# Substitutions in a minibinder against a Haloarculaceae ester cyclase

The starting design is an 84-residue minibinder, an N-terminal loop followed by three helices, that sits against a helical stretch and a neighboring loop of an ester cyclase from Haloarculaceae.

Target sequence: MSRAERVRRVERVFEAFNDHDTDGIVAEMAPEGTFTDPFQDEPLAKAEFHEMCVGFFDVFPDARWERERVIGGEDSTVAVQATLYGTFEESLEHVPPTGESLALPTVSLFTMSDAGITTWRDYWDLATFKRQLGISFPAVLGHLPRMLRWKLRTL

Starting binder sequence: SVDFSGFADMTDPELRVFFNAFADETRRQVDNYPPEFMERQLANLVRDLRDIIEEEPMTDELREILRDLVRKLQAILDYVRRQL

Predicted starting complex, target first:
């Protein structure tokens, strides 16, 4: 597989992400492919990652991942610098939504074989993520009433 | 810092523990920010929580838990107002 072909595969992943096409995203992964990010201590298998993607678009129904720089290596590696956008409109990990928006800087590292992506690792800052979502002090003071109303009304 | 993990599913006793920790964290952090800013945030929060207590259906236990939270936050707001 050429560098250009590897880069095109990764570009299709971001296109599928922006279409919220979870089947299209995981179709680019090899059968043994794994995903990792700051939320996971252990890599997710392909089926688990598919479930995570479904849940992610439920939480951020306007999610958009804008590529800024794509770097294809001579080995099987592709790196992508991007920004992840979304509005926190549904519960995330049982945290009620605040209505705040992400503009989260990310770097993704992909390795692949002829069968597809074999490893996918997202790098981003968890503290920045929480702060942008409005669930850390002091911003949470402004959001607690909305979060509490949401909890009370979704029973 | 206060952890909102699982907030949506907390029972009334769990919420009591959570809101006590939230009030404690607020008191611990309040002097780290400009008092004019904190006054606005706490005044708005207290008002909004009072509205929820009055307007939303909930158990008597949860209503009392929220009244206790408002009492604690009002005390912090009074403290901040003395700094202005």
């Amino acid at each position: 597989m050429s560098r250009a072909e590897r880069v095109r595969r990764v570009e299709r992943v971001f296109e599928a992400f922006n279409d919220h096409d979870t089947d299209g995203i995981v179709a680019e992964m090899a059968p043994e492919g794994t995903f990792t990010d700051p939320f996971q201590d252990e890599p997710l298998a392909k089926a688990e990652f598919h479930e995570m993607c479904v849940g992610f678009f439920d939480v951020f129904p306007d999610a958009r991942w804008e590529r800024e720089r794509v770097i294809g290596g001579e080995d099987s590696t592709v790196a992508v610098q991007a920004t992840l956008y979304g509005t926190f409109e549904e519960s995330l990990e049982h945290v009620p939504p605040t209505g705040e928006s992400l503009a989260l800087p990310t770097v993704s590292l992909f390795t692949m074989s002829d069968a597809g992506i074999t490893t996918w690792r997202d790098y981003w800052d968890l503290a920045t993520f929480k702060r942008q979502l409005g669930i850390s002090f002091p911003a949470v003071l402004g959001h607690l009433p909305r979060m509490l109303r949401w909890k009370l009304r979704t029973l | 810092s206060v952890d909102f993990s699982g907030f949506a599913d907390m029972t009334d006793p769990e919420l009591r523990v959570f809101f006590n920790a939230f009030a404690d964290e607020t008191r611990r952090q309040v002097d780290n920010y400009p008092p004019e800013f904190m006054e606005r945030q706490l005044a708005n929060l207290v008002r909004d929580l009072r509205d929820i207590i009055e307007e939303e259906p909930m158990t008597d236990e949860l209503r009392e838990i929220l009244r206790d939270l408002v009492r604690k936050l009002q005390a912090i707001l009074d403290y901040v107002r003395r700094q202005l």

All structures and binding effects described here are computed predictions, not measurements.

The binder's N-terminal loop forms backbone hydrogen bonds with target His94 and Lys151. Its first two helices cover a hydrophobic surface that includes target Phe137, Leu141, Leu144, Pro145 and Leu148, while binder Glu55 and Glu56 pair with target arginines. Below, residues numbered up to 84 belong to the binder, and all higher numbers to the target. Each design is made from, and compared with, the best one so far, called the incumbent.

## Design 1: S5E

Ser5, in the binder's N-terminal loop, only grazes target Glu93 and Val95. With S5E, the binder is predicted to grip the target about as well as before, so the starting design remains the incumbent. The glutamate makes equally faint contact, which probably explains why its charge matters little.

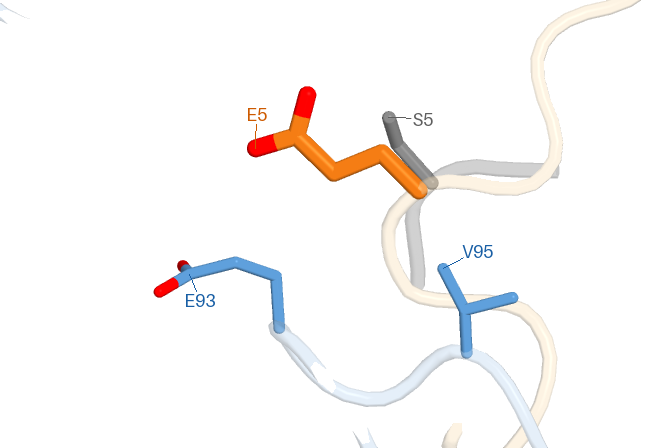
S5E beside target Glu93 and Val95, with the old side chain gray, the new one orange and target residues blue. Each close-up shows one of several predicted models, with close polar atoms joined by dashes; some don't hold up in repeat predictions, and the text doesn't count them.

## Design 2: M10R and L49M

Loop residue Met10 hydrogen-bonds through its backbone to target Lys151, and Leu49 in helix 2 brushes Leu148. For the M10R/L49M variant, predicted affinity holds steady, and neither substitution is kept. Arg10 preserves the backbone bond, which needs no particular side chain. Met49 settles against Pro145 and Leu148 without evident benefit.

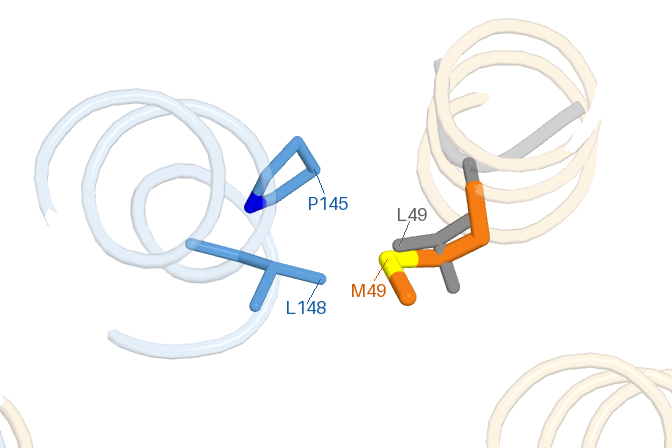
L49M with target Pro145 and Leu148.

## Design 3: D9G and Q29E

Asp9, in the loop, rests against target His94 and hydrogen-bonds to it, while Gln29 in helix 1 lies on Phe137. Think of D9G with Q29E as neutral for predicted binding; the incumbent stands. Glu29 still meets Phe137, whereas Gly9 gives up the hydrogen bond and most of its contact, suggesting that this bond contributes little.

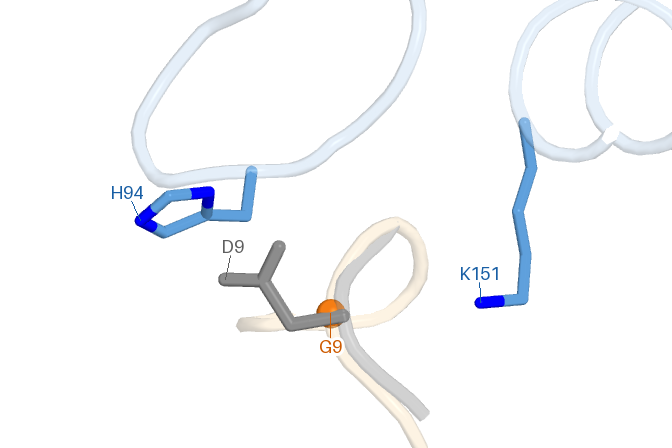
D9G with target His94 and Lys151.

## Design 4: D51I and I52V

In helix 2, Asp51 scarcely reaches target Arg149, while Ile52 contacts Pro145, Leu148 and Arg149. Our model estimates that D51I with I52V leaves binding essentially unchanged, and both are set aside. Ile51 remains peripheral. The shorter Val52 loses Pro145, but binder Leu49 picks up that contact, perhaps compensating.

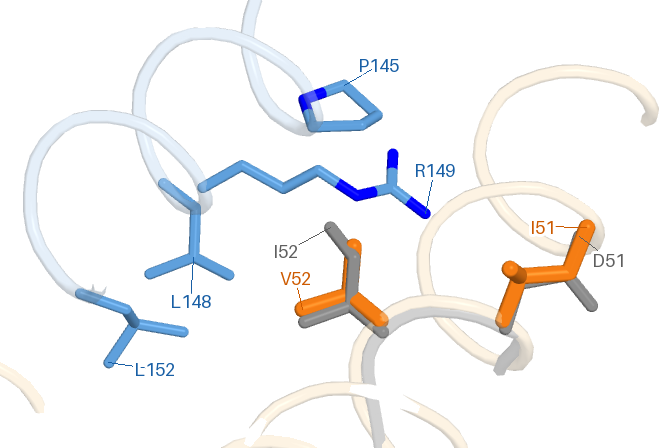
I52V and D51I with target Pro145, Leu148, Arg149 and Leu152.

## Design 5: E56K

Glu56, in the loop after helix 2, forms salt bridges with target Arg149 and Arg153 and touches Leu152. If E56K is introduced, the predicted verdict for binding is no real change, so Glu56 stays. Lysine keeps the Leu152 contact but loses the bridges. Ion pairs compete with hydration, which may be why these seem dispensable.

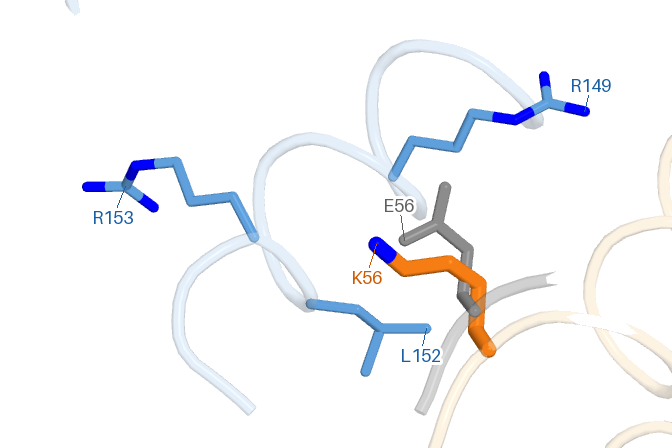
E56K with target Arg149, Leu152 and Arg153.

## Design 6: F22S and Y33F

Phe22 in helix 1 presses on target Leu141 and Leu144, and Tyr33 in the following loop covers Phe137 and Pro138. With F22S and Y33F, the binder is predicted to grip the target less well, and the pair is rejected. Phe33 retains the tyrosine's contacts, but Ser22 makes no lasting contact and binder Phe19 loses Leu144. Lost hydrophobic packing around position 22 is the likelier cause, although neither substitution is tested alone.

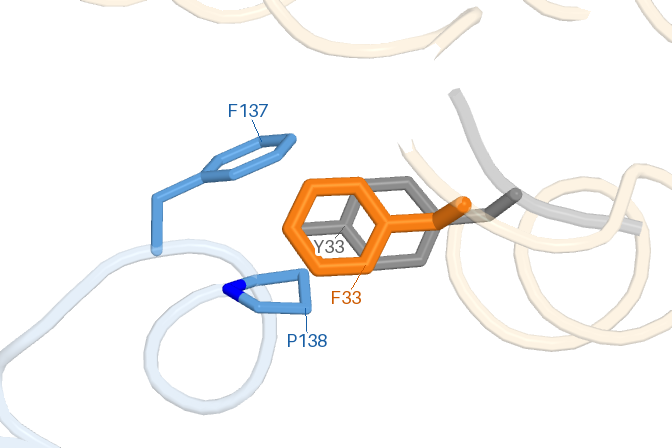
Y33F with target Phe137 and Pro138.

## Design 7: A8N and E56W

Loop residue Ala8 touches target His94 and Pro96, and its backbone bonds to His94 and Lys151. Glu56 pairs with Arg149 and Arg153. For the A8N/E56W variant, computed affinity stays level, leaving the incumbent in place. Asn8 adds hydrogen bonds to Ser91 and the His94 backbone. Trp56 lies against the arginines, while the salt bridges from both positions 55 and 56 disappear. These changes may cancel, or each may be small.

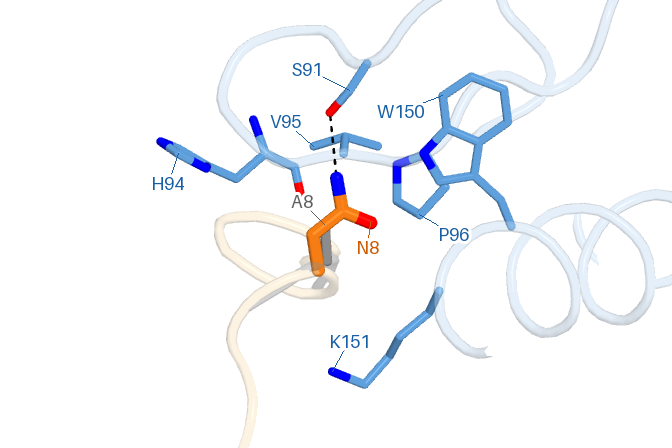
A8N with target Ser91, His94, Val95, Pro96, Trp150 and Lys151.

## Design 8: D9Y

Tyrosine replaces Asp9, the loop residue that leans on target His94 and hydrogen-bonds to it. Think of D9Y as a neutral substitution for modelled binding; it is not carried forward. Tyr9 keeps the packing without the hydrogen bond, again implying that the bond is expendable.

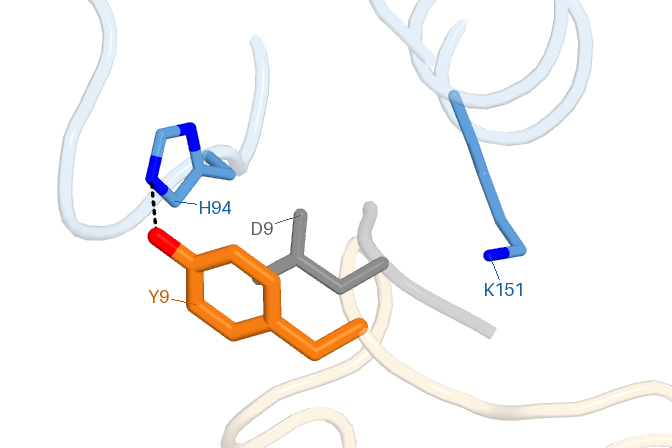
D9Y with target His94 and Lys151.

## Design 9: S5E and A8I

Ser5 lies at the fringe of target Glu93 and Val95, and Ala8 rests on His94 and Pro96. Our model estimates that S5E with A8I boosts binding, and this design becomes the incumbent. Ile8 keeps the backbone bonds and extends its packing to Val95 and Trp150. Elsewhere, binder Phe22 gains Val140 and Phe7 loses Met147. Since S5E alone is neutral, and Glu5 here sits near the like-charged Glu93, the gain probably comes from isoleucine burying more nonpolar surface.

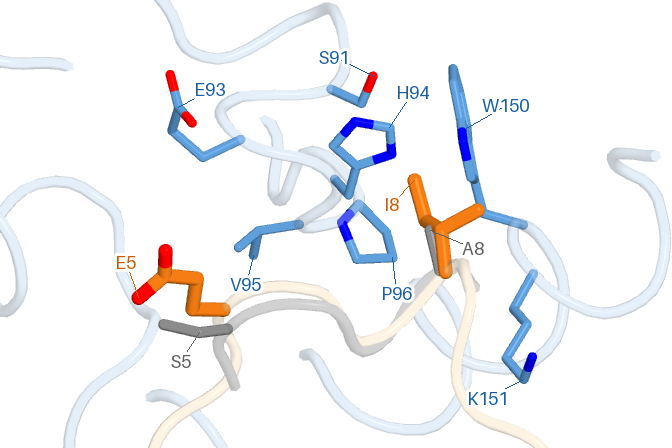
A8I and S5E with target residues including Glu93, His94, Val95, Pro96 and Trp150.

## Design 10: I8F and T26L

Ile8 now fits against target His94, Val95, Pro96 and Trp150, while Thr26 in helix 1 touches Phe137. If I8F and T26L are introduced, the predicted verdict is impaired binding, so neither is kept. Phe8 reaches Lys151 and Thr154 but leaves Val95. Leu26 adds Leu141, while binder Tyr33 and Met38 lose Phe137. Extra bulk at either position may disturb the surrounding fit.

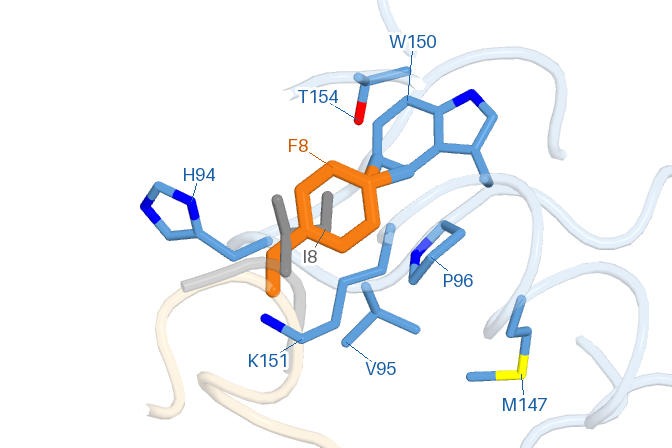
I8F with target residues including His94, Val95, Trp150, Lys151 and Thr154.

## Design 11: I8Q and T26Y

The same positions change again: Ile8, between the target's His94 loop and Trp150, and Thr26, on Phe137. With I8Q and T26Y, the binder's modelled grip weakens, and the incumbent stands. Gln8 gains a hydrogen bond to Ser91 but loses Val95. Tyr26 reaches Val140 as binder Phe22 lets go of it. Polarity at position 8, bulk at position 26, or both could be responsible.

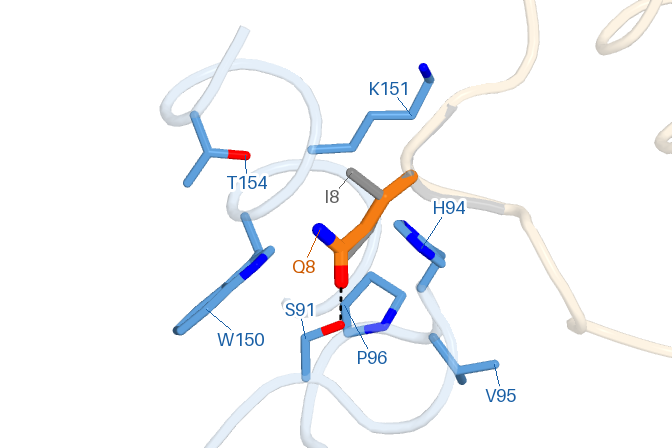
I8Q with target residues including Ser91, His94, Val95, Pro96 and Trp150.

## Design 12: L15Q and F37L

Leu15 in helix 1 lies along target Lys151, and Phe37 in helix 2 sits on Pro138. For the L15Q/F37L variant, predicted affinity declines, and the design is dropped. Neither new side chain holds a steady contact, and binder residues 6 to 8 lose their backbone bonds to Glu93 and His94. One or both original residues may therefore help seat the binder so that its loop lines up with the target's.

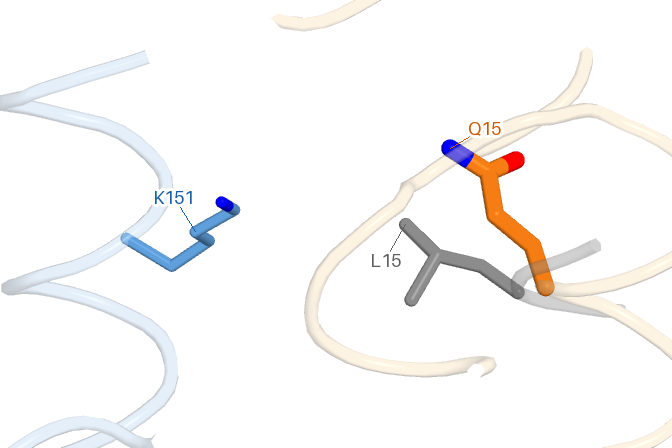
L15Q with target Lys151.

## Design 13: Q29E

Gln29, which meets target Phe137 from helix 1, now changes on its own. Think of Q29E as making no appreciable difference to expected binding; the incumbent keeps its glutamine. Glu29 has nearly the same shape and still touches Phe137, so charge appears unimportant here.

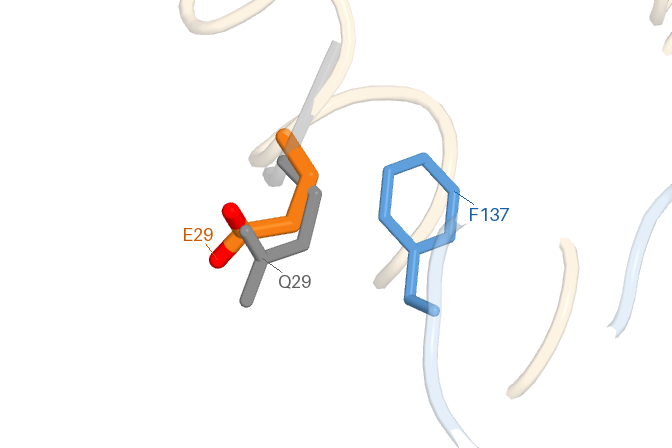
Q29E with target Phe137.

## Design 14: Q41A

Gln41 in helix 2 rests against target Leu141. Our model estimates that Q41A leaves binding about the same, and it is not adopted. Alanine still reaches Leu141, although binder Phe22 loses Val140. The glutamine's amide probably adds little.

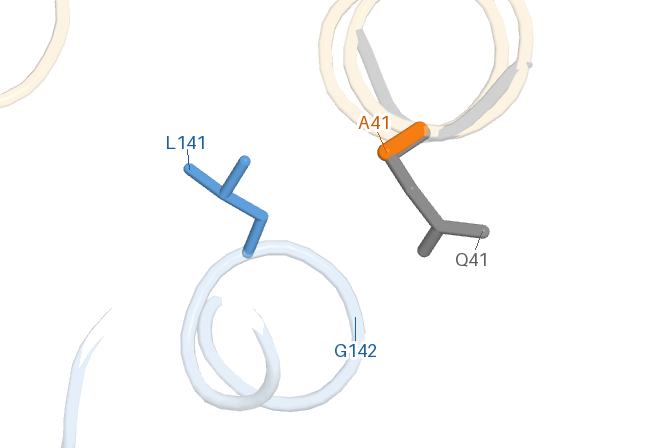
Q41A with target Leu141 and Gly142.

## Design 15: Q29F

An aromatic ring replaces Gln29 where helix 1 contacts target Phe137. If Q29F is introduced, the computed verdict for binding is no change, and the incumbent remains. Phe29 touches Phe137 and finds no further partner. Glutamine, glutamate and phenylalanine all fare alike, suggesting a tolerant position.

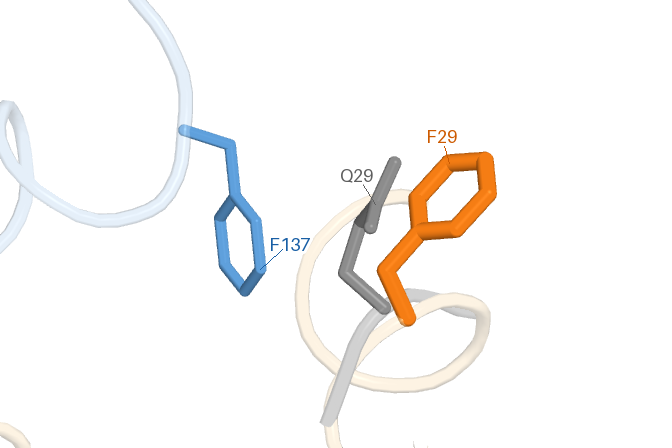
Q29F with target Phe137.

## Design 16: D9V

The incumbent still carries Asp9 in its loop, touching and hydrogen-bonding to target His94. With D9V, the binder is predicted to grip the target better, making this the new incumbent. Val9 simply lies against His94, so the contacts do not explain the gain. Removing the charge seems insufficient, given the neutral glycine and tyrosine designs. Valine's branching may steady the loop, though those earlier designs also lack Glu5 and Ile8.

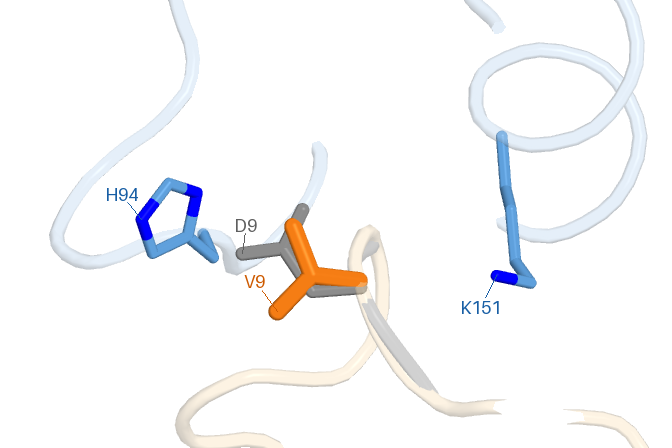
D9V with target His94 and Lys151.

## Design 17: G6N

Gly6, in the same loop, shares a backbone hydrogen bond with target Glu93. For the G6N variant, predicted affinity improves, and the substitution joins the incumbent. Asn6 itself only skims His94. Around it, binder Glu5 is no longer close to Glu93, Phe7 regains Met147 and Met38 gains Leu141, while Phe4 and Ile8 lose Val95. The benefit may be indirect, through a loop adjustment that eases charge repulsion.

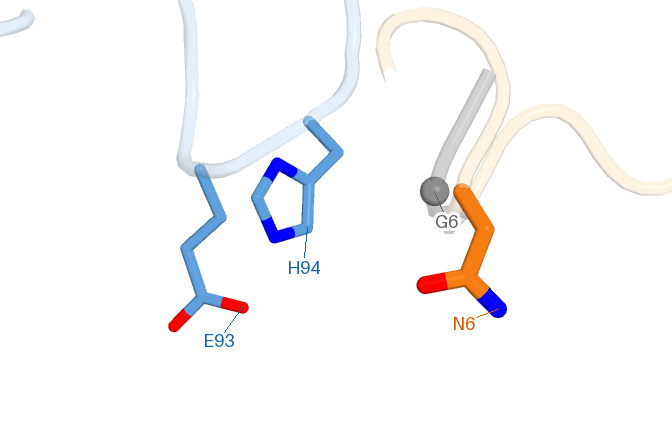
G6N with target Glu93 and His94.

## Design 18: F7I and D48S

Loop residue Phe7 nestles among target Pro96, Met147, Leu148 and Lys151, with backbone bonds to His94 and Lys151. Asp48 in helix 2 touches Pro145. Think of F7I with D48S as a large downgrade to predicted binding; the pair is rejected. Ser48 still meets Pro145, but Ile7 keeps only the backbone bond to Lys151, and neighboring Ile8 also loses its bond to His94. The ring plausibly anchors the loop, although a contribution from D48S cannot be excluded.

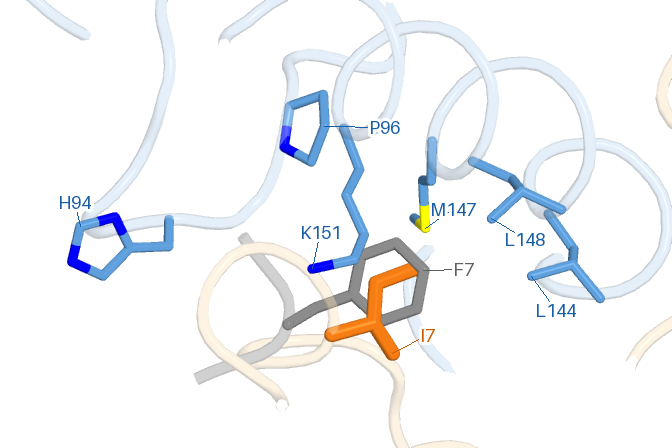
F7I with target His94, Pro96, Leu144, Met147, Leu148 and Lys151.

## The resulting binder: S5E, G6N, A8I and D9V

Design 17 is the best overall. It is predicted to bind far better than the starting design, with a confidently modelled interface, and all its substitutions lie in the N-terminal loop.

Final binder sequence: SVDFENFIVMTDPELRVFFNAFADETRRQVDNYPPEFMERQLANLVRDLRDIIEEEPMTDELREILRDLVRKLQAILDYVRRQL

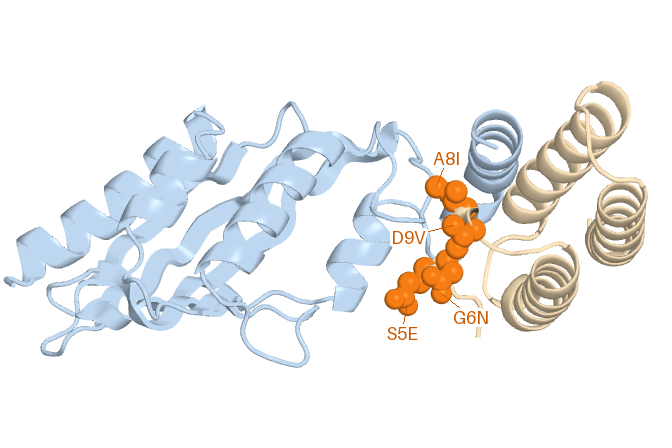
The final complex, with the target pale blue, the binder pale orange and the side chains changed by S5E, G6N, A8I and D9V as orange spheres.

## What this target wants from a binder

The predictions favor a binder loop whose backbone bonds to target His94 and Lys151, supported by nonpolar side chains: an aromatic ring at position 7, isoleucine at 8 reaching Trp150, and valine at 9. They also prefer asparagine to glycine at position 6. Glu5 is carried along without evidence of a benefit of its own.

Along the target's helical stretch, they favor keeping large hydrophobic residues, with binder Leu15 on Lys151, Phe22 on Leu141 and Leu144, and Phe37 on Pro138. Binder Phe19, Leu45 and Leu66 add to this cover but are never varied. Positions 29, 41 and 56 tolerate quite different side chains, and the salt bridges appear to count for little.

The changes to avoid are removing the ring at position 7, placing smaller or more polar residues at 15, 22 or 37, replacing Ile8 with an aromatic or polar residue, and adding bulk at 26. Each of these cautions rests on paired substitutions, so individual blame is uncertain. Overall, the predictions favor well-fitted nonpolar packing and intact backbone pairing with His94 over added bulk or extra side-chain hydrogen bonds.